# A nanobody against a Brassicaceae NYN domain-containing protein

The target is an NYN domain-containing protein from Brassicaceae.

Target sequence: MSAFPGDYAAAETGIFWDIEDCKIDVDLNASQVLQNIKLTISRAGHHGTVSIRAYGDMTGHEFPSEGIKLNHFPAGERYARHSKMLEDIIAWSAEHPQPSNLMLIMKDTSPDFIEVVQLLKSKKNYMFHIVQPGSGFGRA

Starting nanobody, numbered sequentially along the chain: EVQLQASGGGLVQAGGSLRLSCAASRSISNVLFLGWYRQAPGKQRELVASIISRSTERYPDSVKGRFAISRDNAENTVYLQMNSLKPEDTAVYYCNTLGDTGGNFWGQGTQVTVSS

The predicted pose of the binder on its target:
């Protein structure tokens, strides 16, 4: 059964953020970026509950204690952090029926991410938003 | 609840091969993720092979070309073929599945010890 556009407006949004690919700009802090991410989702017409997970080297960043789940990986451990991201996307999808929104904040996706995106679009009618480095990420 | 049993570990000399098996108590044909992990003492658990959906295999550079994951849906079993084994491959190996029906499913570990 296809979803209608209004179905996505109230649906939950899962956000999966690679902070090594899409870094917090030096003139911003983590809270500002998180607020701007939420504004981006709202401006796209999505007003449901937002779940945020971040992946990468958390040292030197001050994230709020609530509203985001942090997954620390040393910056050079791209395979490990992307493996965790894929596992979390799949696990999240098991708990979130259609319609649902996913936002991937990362550099160009590899074939394994592309396969998961295609599967969730076709099997669960998920809507995807992909945000890449240099897109003005994290700014108002 | 799915029960997973990992087997096939043992002691092997460097350069040798082992084939690990992970038998599931119910069908794995619809799970989105099948994976083998390893954990050495004092180390974080590392994903060493995975199948996403039905076709995409993923390996870290440390085992690429030496390890091969496969599945047998009729037997509800996942395999890990490990060739050209090195002492740094010594670890307890675990299997896990993720599905579109909820929950993470972990296999029991099997010890692999590679002597120099």
């Amino acid at each position: 059964m296809s979803a209608f556009p209004g179905d996505y407006a109230a649906a939950e949004t899962g956000i999966f953020w690679d902070i090594e690919d899409c870094k917090i700009d030096v003139d911003l802090n983590a809270s500002q970026v998180l607020q701007n991410i939420k504004l981006t989702i709202s401006r796209a017409g999505h007003h449901g509950t937002v779940s945020i997970r971040a992946y990468g080297d958390m040292t030197g960043h001050e994230f709020p204690s609530e509203g985001i789940k942090l997954n620390h990986f040393p910056a050079g451990e791209r395979y490990a952090r992307h493996s965790k991201m894929l596992e979390d996307i799949i696990a999240w999808s098991a708990e979130h029926p259609q319609p649902s929104n996913l936002m991937l904040i990362m550099k160009d996706t590899s074939p394994d991410f592309i396969e998961v995106v295609q599967l969730l679009k076709s099997k669960k009618n998920y809507m995807f938003h992909i945000v890449q480095p240099g897109s003005g990420f994290g700014r108002a | 609840e799915v029960q997973l049993q990992a087997s096939g570990g043992g002691l092997v000399q460097a350069g040798g091969s082992l084939r690990l098996s992970c038998a599931a108590s119910r069908s794995i044909s619809n799970v989105l993720f099948l994976g083998w992990y390893r954990q050495a003492p004092g180390k974080q658990r590392e994903l060493v092979a995975s199948i996403i959906s039905r076709s995409t295999e993923r390996y870290p550079d440390s085992v690429k070309g030496r390890f091969a994951i496969s599945r047998d849906n009729a037997e509800n079993t996942v395999y890990l073929q490990m060739n050209s084994l090195k002492p740094e491959d010594t670890a307890v190996y675990y299997c896990n599945t993720l599905g579109d029906t909820g929950g993470n499913f972990w296999g029991q570990g099997t010890q692999v010890t590679v002597s120099s």

All structures and outcomes here are computed predictions, and none has been checked by experiment.

## Step 1: p.Phe33Tyr/p.Gly99Arg/p.Thr101Asp

With p.Phe33Tyr/p.Gly99Arg/p.Thr101Asp, predicted affinity falls, and the starting design remains the parent sequence. The binder's Phe33, in CDR1, rests against Glu87 and Ile90 on a target helix, while Gly99 and Thr101 in CDR3 only graze the target around Ala94. An added hydroxyl and new charges may suit this partly nonpolar surface poorly, but the variant has no reliable pose to show which mutation matters.

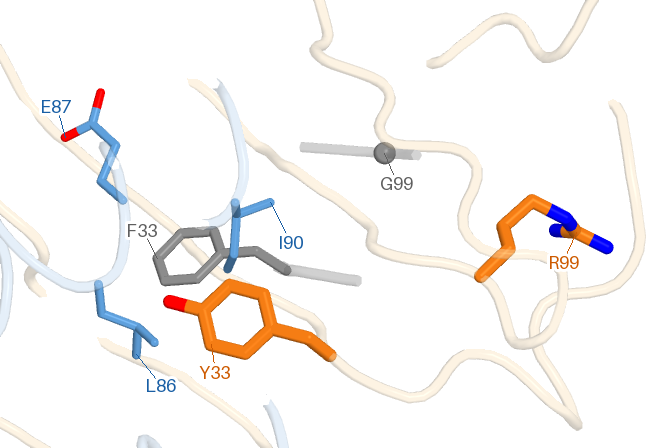
Close-up of p.Phe33Tyr/p.Gly99Arg with target Leu86, Glu87 and Ile90, showing old side chains in gray, new ones in orange and target residues in blue. Throughout, dashed lines are the polar contacts of just the one model drawn; the discussion ignores those that don't recur across predictions.

## Step 2: p.Arg58Asn

The p.Arg58Asn variant is predicted to bind much more weakly and is dropped. In CDR2, Arg58 lies against the target's Tyr79 and Leu86, hydrogen-bonds to Ser83 and forms a salt bridge with Asp112. Asparagine is shorter and neutral, so it probably cannot span this site, although no dependable pose emerges to confirm that.

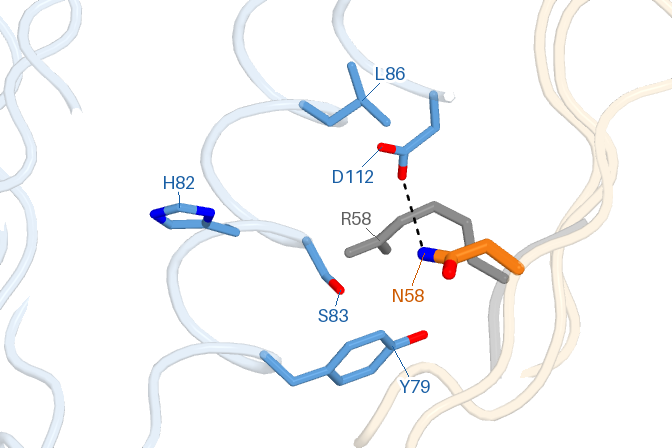
The site of p.Arg58Asn, with target Tyr79, Ser83, Leu86 and Asp112.

## Step 3: p.Arg54Ser/p.Gly99Ser/p.Thr101Val

Predicted binding is stronger with p.Arg54Ser/p.Gly99Ser/p.Thr101Val, which becomes the parent sequence. All three positions stay peripheral: binder residue 54 skims the target's Glu115, and residues 99 and 101 remain near Ala94. The new contact is next door, a backbone hydrogen bond between binder Asp100 and target Lys124. The mutations flanking Asp100 may settle the loop, though their contributions cannot be separated from that of Ser54.

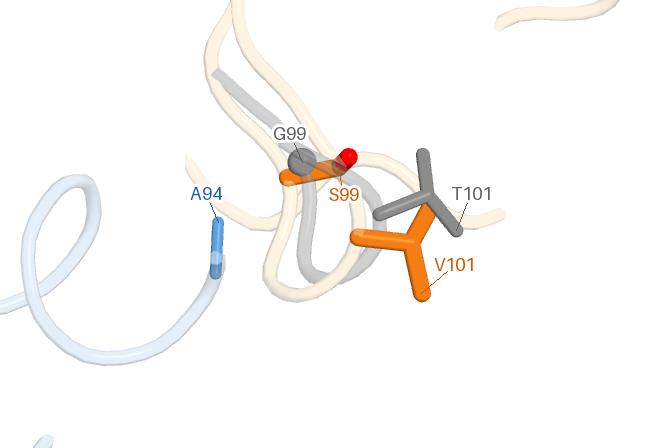
View of p.Gly99Ser/p.Thr101Val with target Ala94.

## Step 4: p.Glu57Ala/p.Leu98Ala/p.Asn104Thr

The combination p.Glu57Ala/p.Leu98Ala/p.Asn104Thr is predicted to bind more tightly, and all three mutations are carried forward. In CDR3, Leu98 presses on the target's charged Glu87, whereas Ala98 sits against Ile90, a more natural partner for a methyl group. Thr104 brushes target Glu87 and Ala91, and position 57 has no lasting contact before or after.

CDR2 also rearranges its contacts. Binder Ser50 gains a hydrogen bond to target Tyr79, and Ser53 and Ser54 bond to Glu115 as Thr56 gives up a bond there. The smaller residue at 98 may let the binder seat differently, but this step does not isolate it.

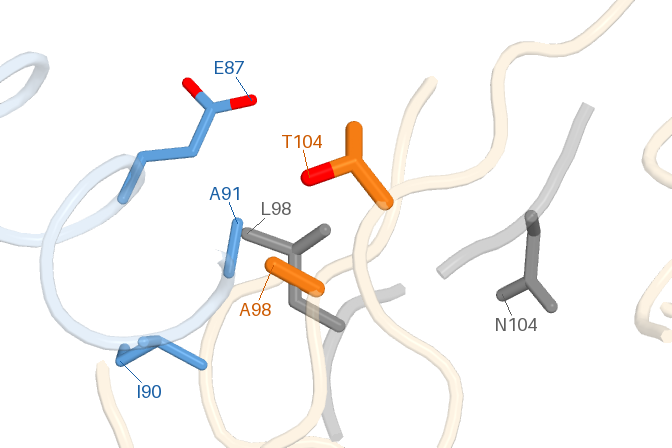
Close-up of p.Leu98Ala/p.Asn104Thr with target Glu87, Ile90 and Ala91.

## Step 5: p.Gly102Ala

Predicted affinity is essentially unchanged by p.Gly102Ala, so the parent sequence keeps its glycine. Either residue makes only glancing contact with the target's Ala94, and an extra methyl group here seems to find little to pack against.

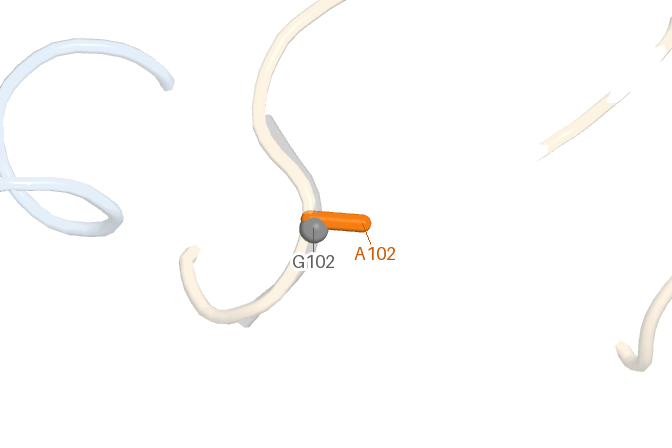
The site of p.Gly102Ala, with no target residue near enough to be drawn.

## Step 6: p.Tyr59Arg/p.Ser99Thr/p.Val101Ile

The variant p.Tyr59Arg/p.Ser99Thr/p.Val101Ile ranks far worse and is set aside. In the parent sequence, Tyr59 only skims the target's Tyr79, while Ser99 and Val101 lie at the margin near Ala94. Such light contacts do not explain the loss, and the variant cannot be placed with confidence. The new charge beside binder Arg58, or the extra bulk around Asp100, might disturb those neighbours.

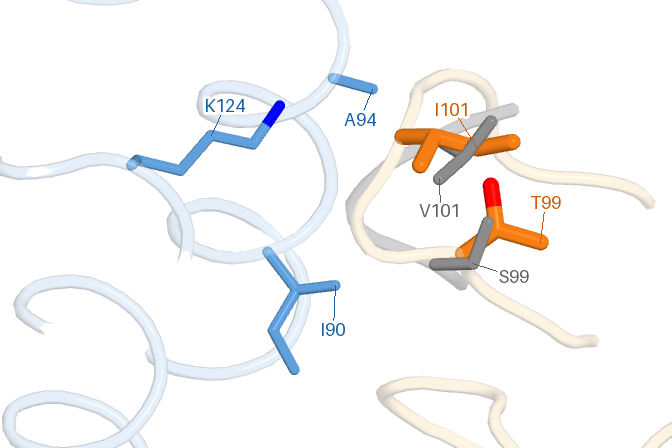
The mutations p.Ser99Thr/p.Val101Ile laid onto the parent sequence's pose, with target Ile90, Ala94 and Lys124.

## Step 7: p.Ser50Ala/p.Ser55Lys/p.Ala98Ile

Predicted affinity falls sharply with p.Ser50Ala/p.Ser55Lys/p.Ala98Ile, and none of the three is kept. Ala50 lacks the hydroxyl that bonds to the target's Tyr79. Lys55 loses the serine's hydrogen bond to target Glu115 and forms no salt bridge in its place. The branched Ile98 touches target Ala91 as well as Ile90, but binder Asn96 loses its bond to Glu87 and framework Leu47 leaves Tyr79. Added nonpolar contact apparently fails to offset these losses.

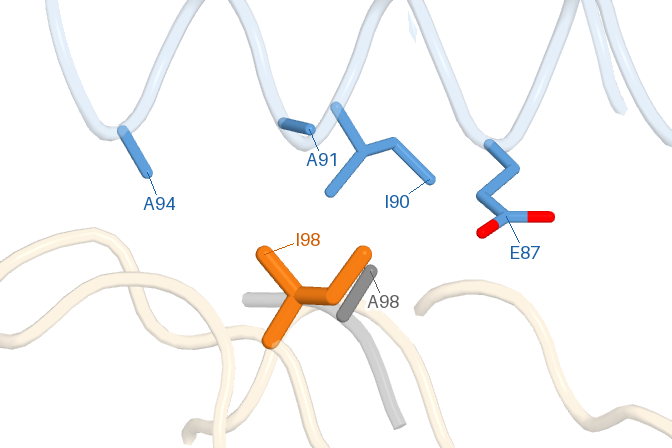
View of p.Ala98Ile with target Glu87, Ile90, Ala91 and Ala94.

## Step 8: p.Phe33Leu/p.Ser54Ala/p.Gly102Tyr

With p.Phe33Leu/p.Ser54Ala/p.Gly102Tyr the nanobody is predicted to bind worse, so the parent sequence stands. Leu33 keeps the phenylalanine's contact with target Glu87 and adds Ile90, while Tyr102, for all its size, only grazes Ala94. Ala54 gives up the serine's side-chain and backbone hydrogen bonds to target Glu115, and the bond from binder Ser50 to Tyr79 also disappears. Lost polar pairing is a plausible cause, though the leucine may contribute too.

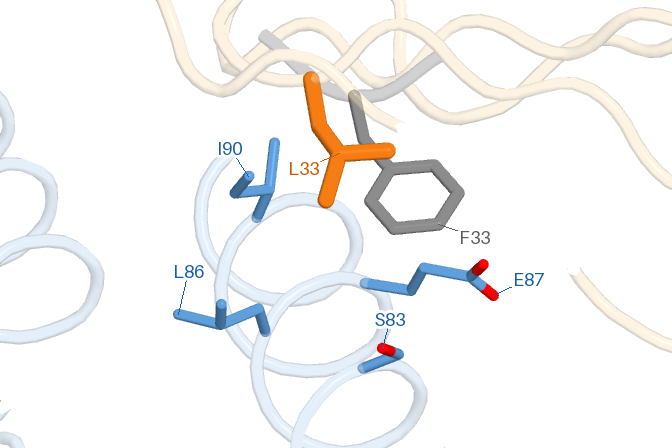
Close-up of p.Phe33Leu with target Ser83, Leu86, Glu87 and Ile90.

## Step 9: p.Ser53Pro/p.Asp100Asn/p.Gly103Gln

Predicted binding is much weaker for p.Ser53Pro/p.Asp100Asn/p.Gly103Gln, which is discarded. In the parent sequence, Ser53 hydrogen-bonds to the target's Glu115, and Asp100 lies against Lys123 and Lys124, forming a salt bridge with the former. Proline has no hydrogen to donate, and asparagine keeps the shape of aspartate without its charge. Gln103 also adds bulk near target Ala91 and Ala94. Without a reliable pose, all three remain suspects.

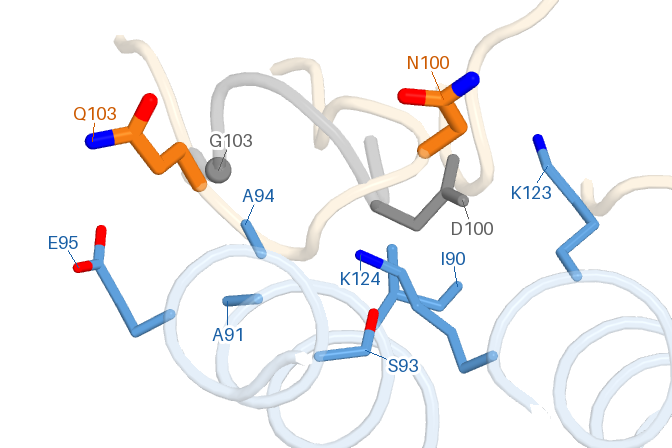
The mutations p.Asp100Asn/p.Gly103Gln laid onto the parent sequence's pose, with target Ala91, Ala94, Lys123 and Lys124.

## Step 10: p.Phe33Arg/p.Asp100Trp/p.Gly102Glu

The triple mutant p.Phe33Arg/p.Asp100Trp/p.Gly102Glu ranks far worse and goes no further. Arg33 could in principle pair with the target's Glu87, where the phenylalanine rests, but no trustworthy pose supports this. Trp100 removes the charge that pairs with target Lys123, and Glu102, placed at a position that only skims Ala94, does not appear to make up for it.

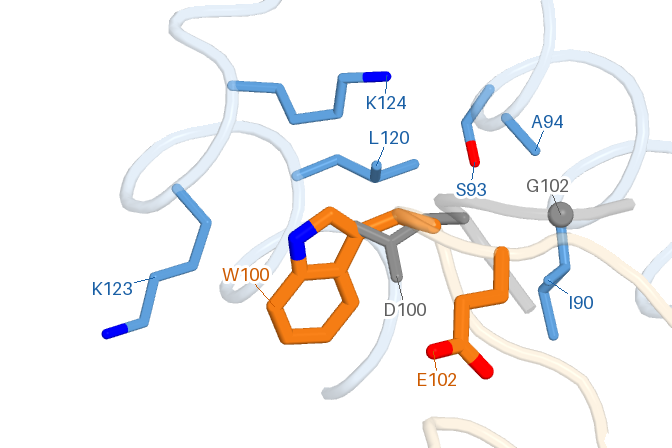
View of p.Asp100Trp/p.Gly102Glu with target Ala94, Leu120, Lys123 and Lys124.

## Step 11: p.Ala98Gly

On its own, p.Ala98Gly makes predicted affinity fall steeply, and the alanine stays. Its methyl group packs against the target's Ile90, which glycine hardly reaches. Farther off, binder Ser50 loses its hydrogen bond to Tyr79. The methyl probably supplies a small, well-fitted hydrophobic contact, and glycine may also loosen the base of CDR3.

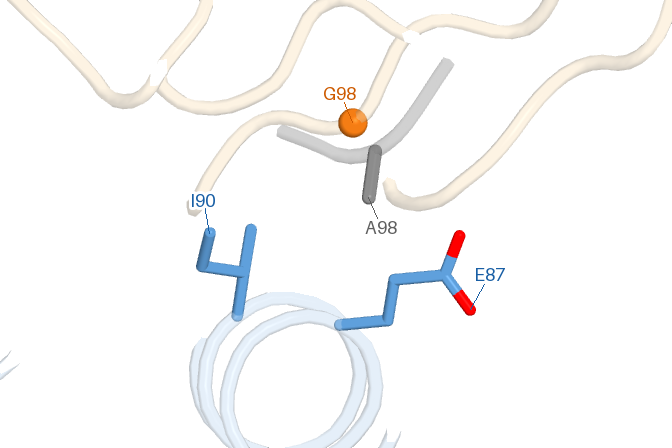
The site of p.Ala98Gly, with target Glu87 and Ile90.

## Step 12: p.Ser29Glu/p.Asn30Gly/p.Leu34Ala

The variant p.Ser29Glu/p.Asn30Gly/p.Leu34Ala is predicted to bind better and takes over as the parent sequence. None of these CDR1 positions holds a lasting contact with the target, before or after. Elsewhere, binder Arg58 regains packing on Asp112, while Ile52 leaves Leu86 and Asp100 packs less against Lys123. These shifts do not explain the gain, which may come from the shape of the loop that presents binder Leu32 and Phe33.

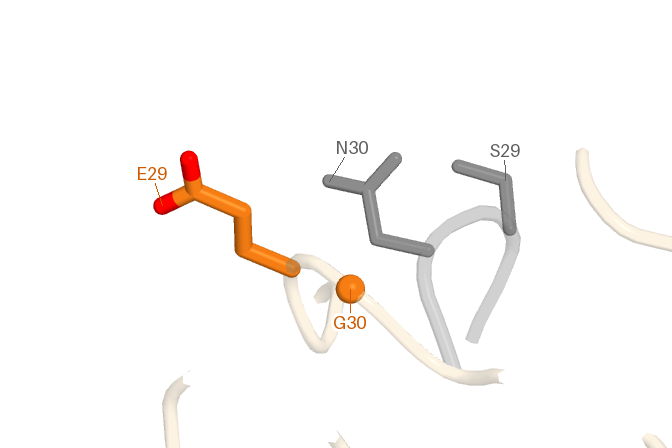
Close-up of p.Ser29Glu/p.Asn30Gly, with no target residue within drawing range.

## Step 13: p.Ser53Trp/p.Asp100Tyr/p.Gly103Tyr

With p.Ser53Trp/p.Asp100Tyr/p.Gly103Tyr, the nanobody is predicted to bind far more weakly, and the parent sequence is retained. Ser53 by now only brushes the target's Val116 and Leu119, and tryptophan finds no stable contact. Tyr100 lies against target Leu119, Lys123 and Lys124 and preserves the backbone bond to Lys124, but cannot form the salt bridge. Tyr103 reaches target Glu95, while binder Asn96 loses its bond to Glu87. Aromatic packing seems a poor exchange for these polar interactions.

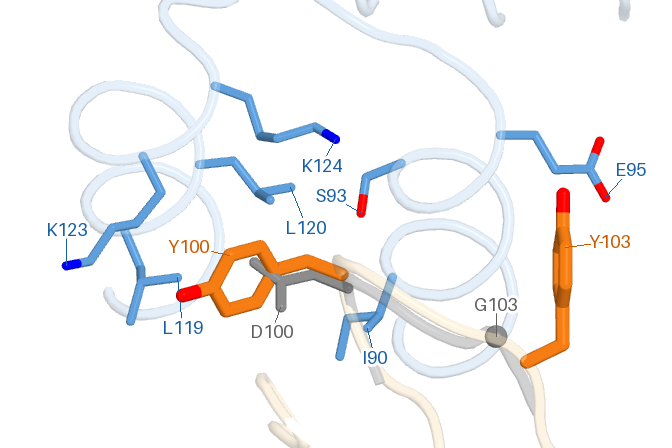
View of p.Asp100Tyr/p.Gly103Tyr with target Glu95, Leu119, Lys123 and Lys124.

## Step 14: p.Ser55Gly

Predicted affinity rises with p.Ser55Gly, which joins the parent sequence. Ser55 has by this stage lost its bond to the target's Glu115, and glycine makes no steady contact either. However, binder Leu32 now packs against Val116, and Asp100 recovers its packing on Lys123. The benefit is presumably indirect: glycine allows backbone angles that other residues disfavor and may ease the CDR2 turn.

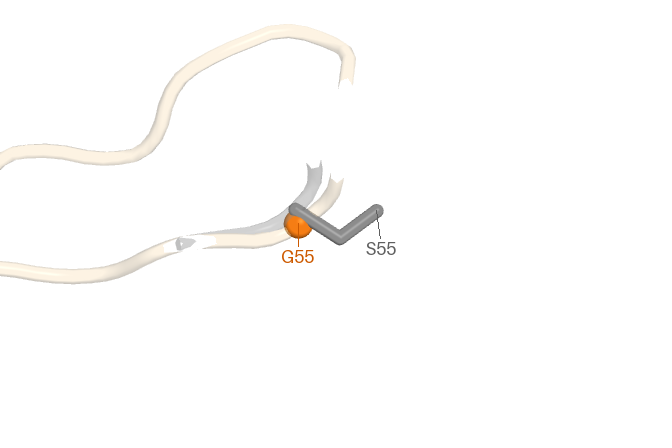
The site of p.Ser55Gly, with no target residue close enough to appear.

## Step 15: p.Phe33Lys/p.Arg58Met/p.Val101Met

The combination p.Phe33Lys/p.Arg58Met/p.Val101Met ranks worse and is not adopted. Where Phe33 packs on the target's Ser83 and Glu87, lysine adds a hydrogen bond to the first, a salt bridge to the second and contact with Leu86. Met58 reproduces the arginine's contacts with target Tyr79 and Asp112, and Met101 stays marginal at Ala94.

The contacts alone therefore do not account for the result. Partly burying a lysine may cost more in lost hydration than its bonds return, and methionine removes a positive charge beside Asp112.

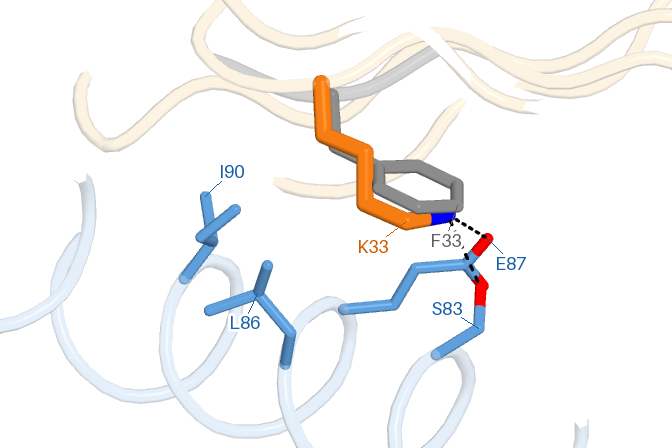
Close-up of p.Phe33Lys with target Ser83, Leu86, Glu87 and Ile90.

## Step 16: p.Phe33Leu/p.Ala98Ser/p.Thr104Asn

Predicted binding is far weaker with p.Phe33Leu/p.Ala98Ser/p.Thr104Asn, leaving the parent sequence in place. Leu33 contacts the target's Leu86 and Ile90 instead of Ser83 and Glu87. Ser98 still meets Ile90, but brings a hydroxyl to a hydrocarbon side chain that cannot hydrogen-bond with it. Asn104 remains at the rim, and binder Asn96 again loses its bond to Glu87. The polar mismatch at 98 is a reasonable suspect, though it is not tested alone.

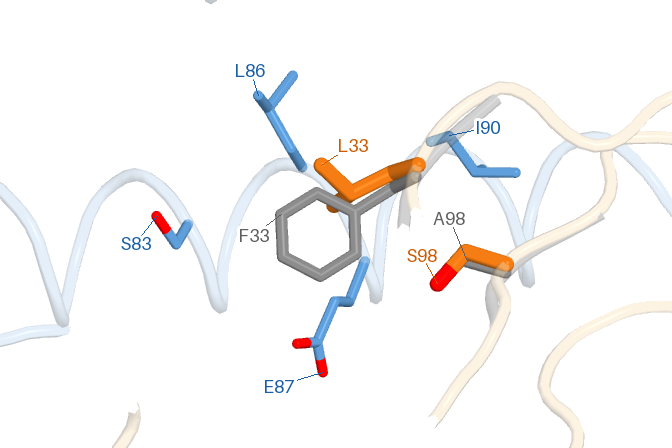
View of p.Phe33Leu/p.Ala98Ser with target Ser83, Leu86, Glu87 and Ile90.

## Step 17: p.Leu32Trp/p.Ser50Tyr/p.Gly103Ser

The variant p.Leu32Trp/p.Ser50Tyr/p.Gly103Ser is predicted to bind much worse and is rejected. Leu32 fits against the target's Ile90, Val116 and Leu120, whereas tryptophan trades Leu120 for Leu86 and Leu119. Tyr50 packs on target Tyr79, Leu86 and Asp112 and hydrogen-bonds to Asp112, but abandons the serine's bonds to Tyr79. Ser103 stays peripheral. The whole pose shifts, taking binder Phe33 off Ser83 and Glu87 and Leu47 off Tyr79, which suggests that the larger rings do not fit the original arrangement.

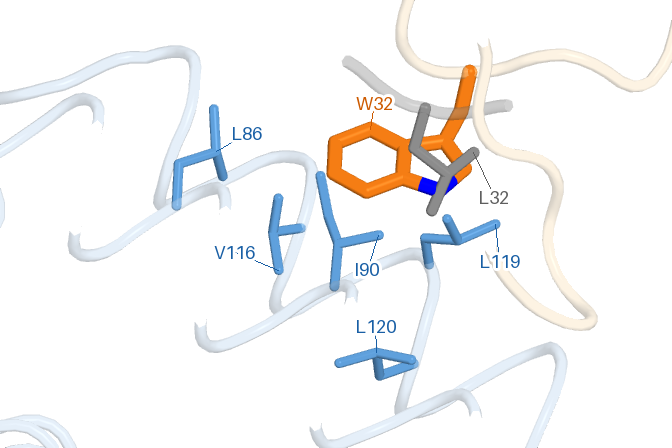
Close-up of p.Leu32Trp with target Leu86, Ile90, Val116, Leu119 and Leu120.

## The resulting design

The best design is the one from step 14, which combines the mutations of steps 3, 4, 12 and 14. It ranks far better than the start, and its interface is predicted with confidence.

Final nanobody: EVQLQASGGGLVQAGGSLRLSCAASRSIEGVLFAGWYRQAPGKQRELVASIISSGTARYPDSVKGRFAISRDNAENTVYLQMNSLKPEDTAVYYCNTASDVGGTFWGQGTQVTVSS

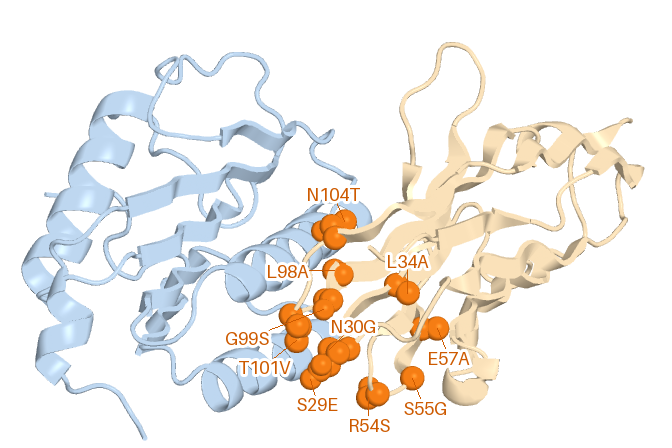
The whole final complex, with the target in pale blue, the binder in pale orange and side chains that differ from the start as orange spheres.

## What the predictions favor on this target

On the nonpolar face of the target's helices, the predictions favor modest hydrophobic side chains: binder Leu32 against Ile90, Val116 and Leu120, Ile52 against Val116 and Asp112, and Ala98 against Ile90. Removing the methyl at 98 is very costly, and designs with larger or polar residues there also rank worse. Phe33 covers target Ser83 and Glu87, and every variant replacing it ranks worse, although always with other mutations present.

Around this core, the target's polar groups call for matched partners. Target Tyr79 takes hydrogen bonds from binder Ser50 and the Arg58 backbone, with framework Leu47 and Pro60 packed against it. Position 58 appears to need a long side chain reaching Asp112, with arginine the best tried. Binder Tyr37 and Asn96 bond to Glu87, Ser54 bonds to Glu115, and an acidic Asp100 pairs with Lys123 while bonding through the backbone to Lys124.

The predictions argue against shortening Arg58, neutralizing Asp100, losing the Ser50 bonds and introducing large aromatic rings simply to add contact. They also reward attention to loop residues that do not touch the target, as with glycine at binder position 55.